User: The target is a DUF2958 domain-containing protein from Atopobiaceae.

Target sequence: MQERLIPDEVAATIPALGATEECEAPLAAVHLFTPAGGWDWYLTEYDPETGEAFGLVRGIETEWGYFSVSEMEGLNCSRGASLVERDLHFAPRPAREFE

Starting minibinder: SAAEERREKGKFLFWIVFFLYVEAGGMTADELEGLLERMIEHYREMPGYEDVARELEELLRIVREHRDDPAVIEAIIEALMRLYYAIRARR

All structures and outcomes here are computed predictions, untested by experiment.

The first mutant is V63L, at a binder position in helix 3 with no lasting target contact. Is predicted binding weaker or stronger?

Expert: Neither. Leucine also stays clear of the target, though the binder's V17 picks up target L75. The parent sequence stays as it is.

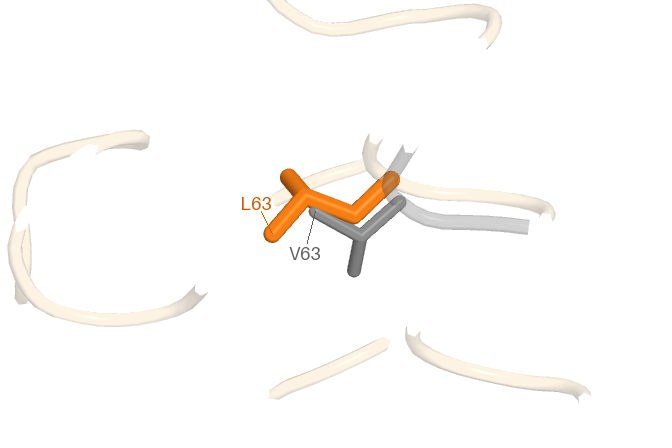
V63L with no target residue nearby; close-ups show old side chains gray, new ones orange and target residues blue. Each close-up shows one of several predicted models, with close polar atoms joined by dashes; the discussion ignores those that don't recur across predictions.

User: In binder helix 1, L20 rests against target W39, W41 and L75. How does L20R change predicted affinity?

Expert: It probably lowers it sharply, and the binder has no reliable modelled placement. Arginine likely pays heavily for burying its charge among these hydrophobic side chains.

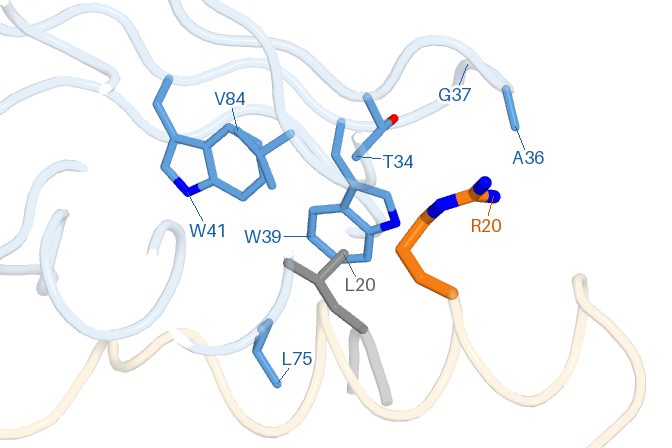
L20R with target W39, W41, L75 and V84.

User: A3, early in helix 1, just grazes target E21. What is A3E expected to do to binding?

Expert: It strengthens predicted binding, and A3E joins the parent sequence. E3 holds no target contact itself. The binder's R6 gains a hydrogen bond to target Y66, while its K9 loses target G65 and its R88 loses a salt bridge to target E61. The benefit may be indirect, since glutamate near a helix's N-terminus often stabilizes it.

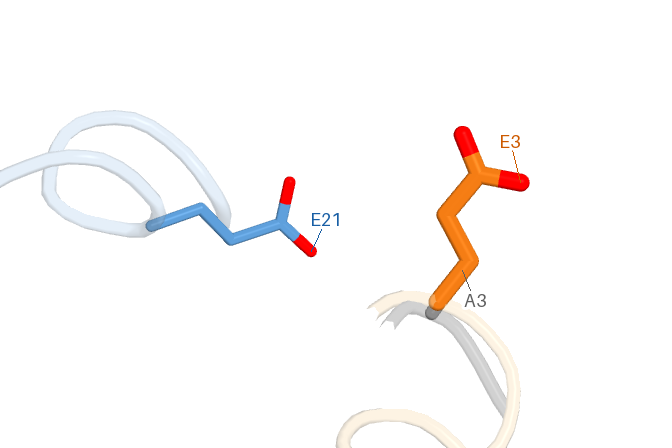
A3E with target E21.

User: The binder's E23, in helix 1, hydrogen-bonds to target W39. Weaker or stronger in the model with E23F?

Expert: Much weaker. Phenylalanine finds no lasting contact, and the binder's Y84 loses target I60. The ring cannot replace the carboxylate as a hydrogen-bond acceptor, which probably explains the loss.

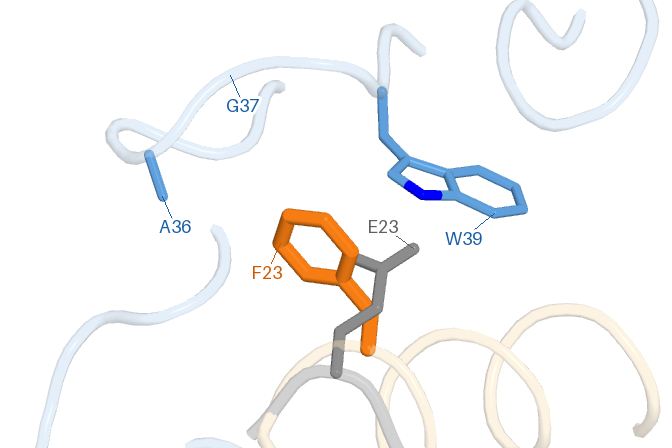
E23F with target A36, G37 and W39.

User: How does L20I change predicted affinity, given leucine's contacts with target W39, W41 and L75?

Expert: It probably lowers it. Isoleucine keeps W41 and L75 but loses W39, and gains elsewhere, including binder V17 against target M72, do not compensate. Branching nearer the backbone likely suits this pocket less well.

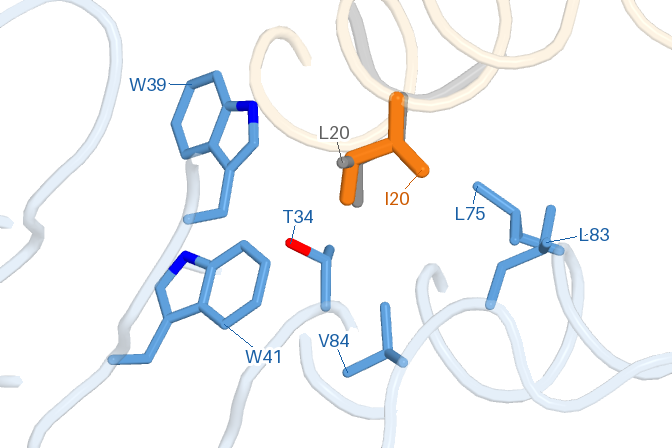
L20I with target W39, W41, L75 and V84.

User: What does the model say L20M, replacing that same leucine, does to binding?

Expert: It weakens predicted binding. Methionine touches target W41 and L75 and reaches V84, but it too loses W39. Being hydrophobic seems insufficient here without leucine's shape.

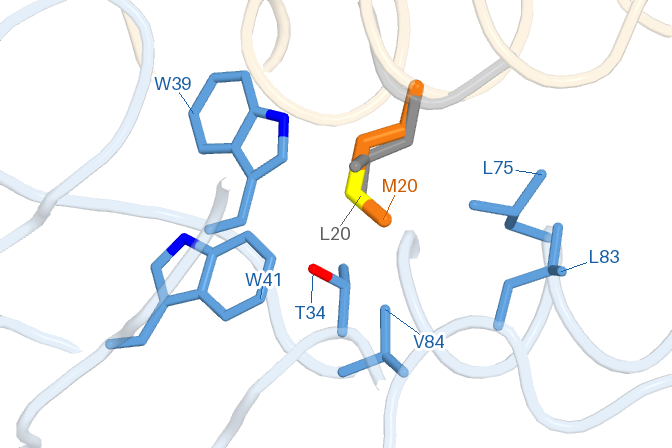
L20M with target W39, W41, L75 and V84.

User: F19, in helix 1, lies against target W39 and I60. Is the F19R mutant predicted to be weaker or stronger?

Expert: Weaker. Arginine still touches both, but the binder loses K9's backbone hydrogen bond to target Y66, I16's contact with target F67 and Y84's with target I60. A flexible, charged chain probably supports this hydrophobic patch less well than a ring.

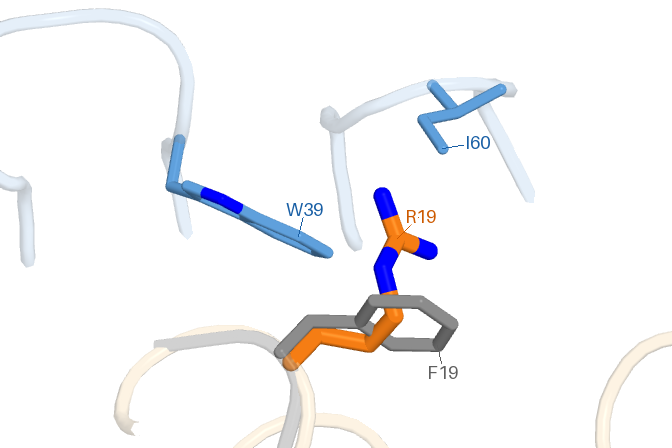
F19R with target W39 and I60.

User: Y21, also in helix 1, meets target L75 and R79. How does Y21V change computed affinity?

Expert: It probably lowers it a great deal. Valine keeps only L75, and the binder's E31 loses its hydrogen bond to target S78. Valine appears too short to reach R79 and support the neighboring polar contacts.

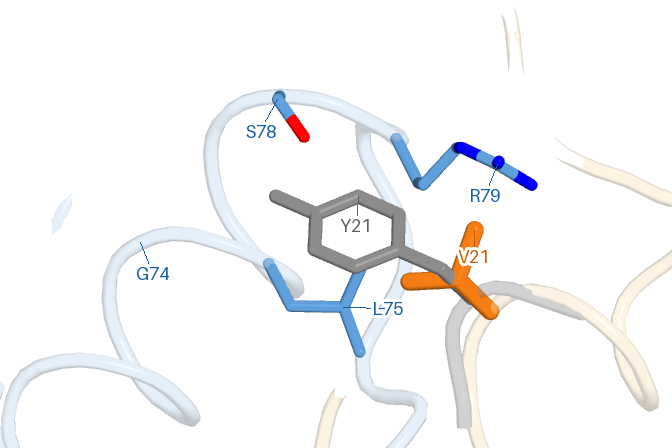
Y21V with target G74, L75, S78 and R79.

User: M46 sits in a binder loop, with no persistent target contact. What is M46L predicted to do to binding?

Expert: It weakens binding in the model. Leucine makes no target contact either, though the backbone hydrogen bond between binder K9 and target Y66 disappears. The contacts do not explain how the effect travels there.

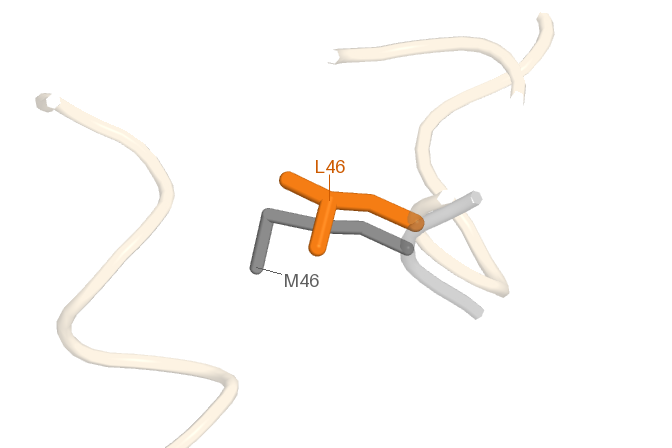
M46L, with no target residue close enough to draw.

User: W15 is in helix 1 but has no regular partner on the target. Weaker or stronger with W15F, as predicted?

Expert: Stronger, so W15F enters the parent sequence alongside A3E. F15 has no target partner either, and the binder actually loses L13's contacts with target Y66 and S68 and I16's with target F67. The interface offers no clear explanation for the improvement.

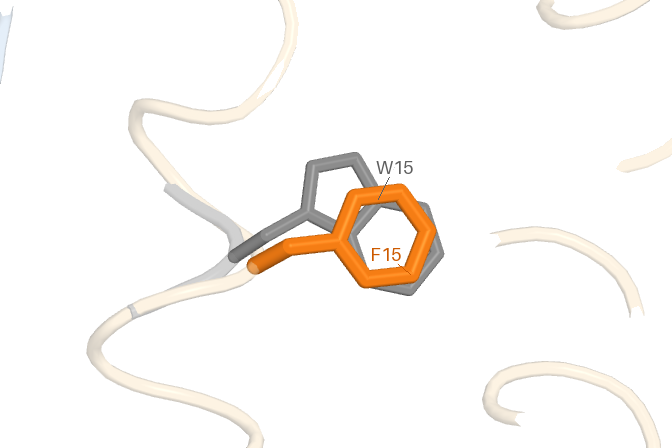
W15F, with no target residue close enough to draw.

User: In helix 1, F14 touches target E71, and F19 now touches only I60. How do F14Y and F19W together change predicted affinity?

Expert: They probably raise it, and both are carried forward. Y14 keeps E71, while W19 spans target W39 and I60. The binder's L13 and I16 also recover the contacts they just lost. A larger ring may cover the hydrophobic patch better, and tyrosine's hydroxyl may suit its acidic neighbor, but neither change is tested alone.

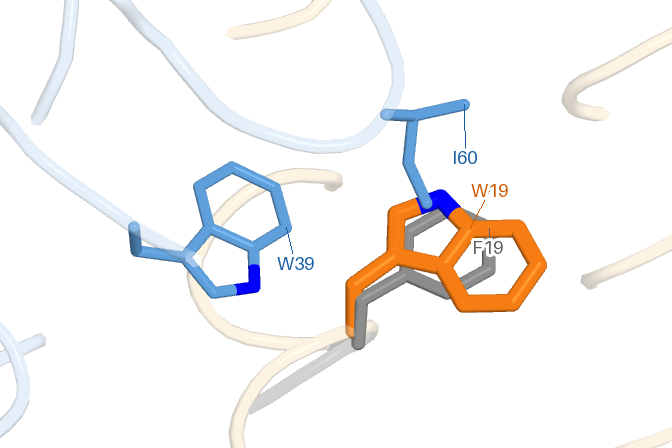
F19W with target W39 and I60.

User: What is L20H expected to do to binding, with histidine replacing the leucine against target W39, W41 and L75?

Expert: It greatly weakens predicted binding, leaving no trustworthy model of the complex. Histidine's polar ring is likely a poor match for this pocket in both chemistry and shape.

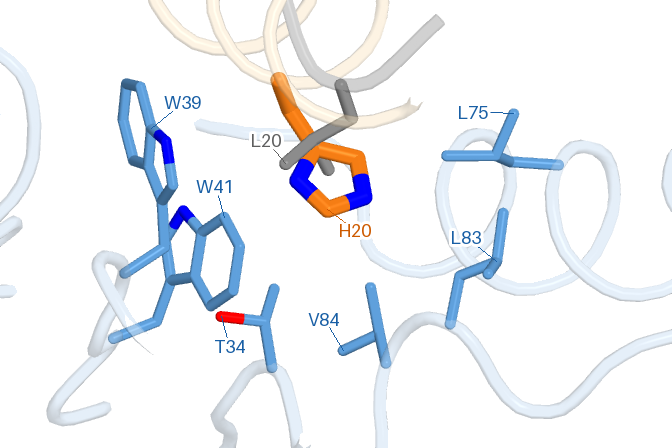
L20H with target W39, W41, L75 and V84.

User: R6, in helix 1, lies against target E21, F54 and Y66, forms salt bridges with E21 and E45, and hydrogen-bonds to Y66. Is R6Y predicted to be weaker or stronger?

Expert: Much weaker. Tyrosine touches only target W64. The binder's R7 moves in on target E21, E45 and F54, while its K9 loses target F54, W64 and the backbone bond to Y66. The acidic site seems to recruit the next arginine, pulling the helix out of position.

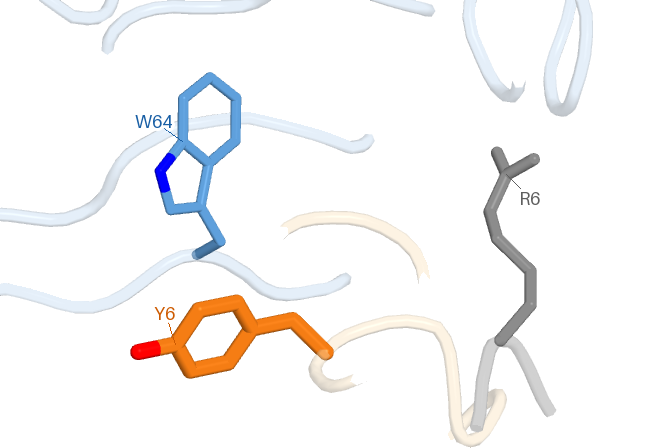
R6Y with target W64, the old binder overlaid on the new pose.

User: R88, in binder helix 4, touches target E61 and forms a salt bridge with E63. How does R88K change modelled affinity?

Expert: It probably lowers it. Lysine keeps the E61 contact and forms salt bridges with both glutamates, so the contacts do not account for the decline. Arginine's broader charged group may simply fit better.

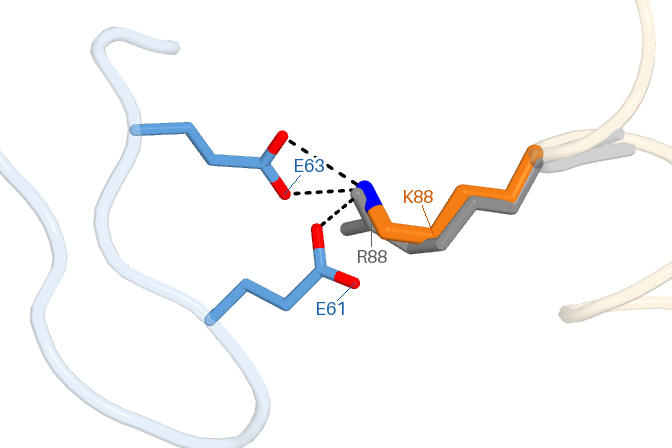
R88K with target E61 and E63.

User: What is R6M predicted to do to binding, replacing the arginine that meets target E21, E45, F54 and Y66?

Expert: It weakens it severely in the model. Methionine touches only target W64, and binder R7 and K9 rearrange just as with tyrosine. A long side chain without the charge apparently cannot hold this site.

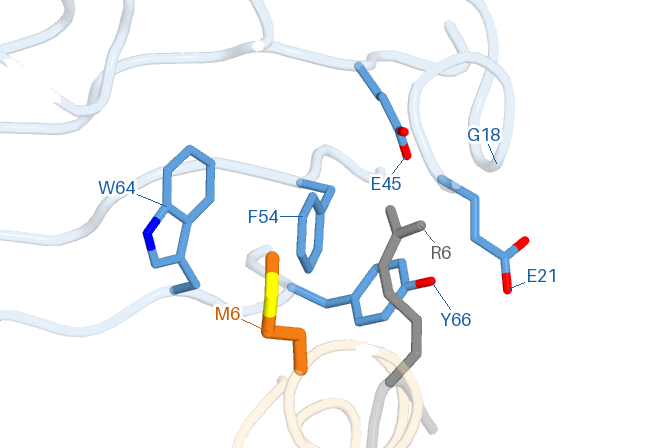
R6M with target G18, E21, E45, F54, W64 and Y66.

User: R6T replaces that same arginine, and F12M replaces a helix 1 residue that only brushes target E63 and Y66. Is the mutant with both predicted to be weaker or stronger?

Expert: Much weaker. T6 touches only target W64, M12 has no lasting contact, and binder R7 and K9 shift as before. The resemblance to R6Y and R6M suggests that losing arginine matters, though the two changes' effects cannot be separated.

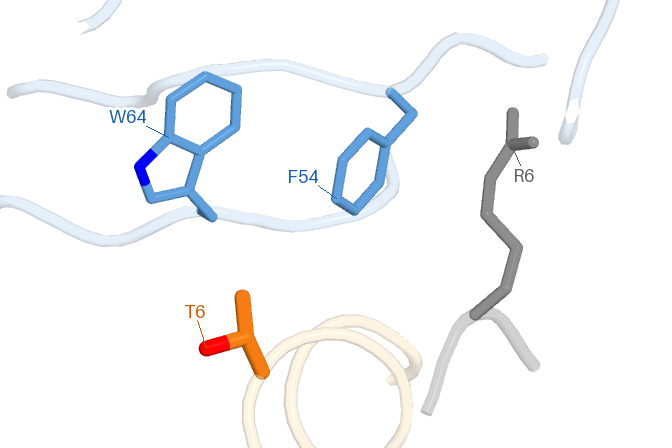
R6T with target F54 and W64, the old binder overlaid on the new pose.

User: Which design is best overall?

Expert: The parent sequence carrying A3E, F14Y, W15F and F19W. It is predicted to bind far better than the starting design, with a confidently modelled interface.

Final sequence: SAEEERREKGKFLYFIVFWLYVEAGGMTADELEGLLERMIEHYREMPGYEDVARELEELLRIVREHRDDPAVIEAIIEALMRLYYAIRARR

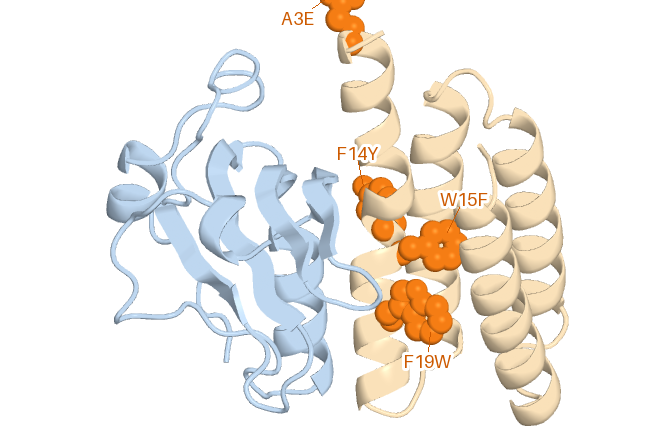
The final complex, with the target pale blue, the binder pale orange and changed side chains as orange spheres.

User: What does this target want from a binder?

Expert: The predictions favor a helix with a hydrophobic middle and polar anchors at both ends. At its center, binder L20 fits target W39, W41 and L75 better than any replacement tried. Binder L13, I16 and V17 extend that surface, though they are never varied. Aromatic rings are favored at binder position 19, against target W39 and I60, and at 21, against target L75 and R79, with Y14 and W19 supported only as a pair.

For anchors, the models favor binder R6 at target E21 and E45, binder E23 hydrogen-bonding to target W39, and arginine over lysine at binder position 88, beside target E61 and E63. Binder K9 holds the backbone of target Y66, while binder E31 and R38 pair with target R79 and E71, although these three positions are untested. Off the interface, E3 and F15 help the binder and M46 is worth keeping.

The predictions argue against polar or charged residues at binder position 20, arginine at 19, shrinking Y21 to valine, and swapping R6 or E23 for uncharged side chains.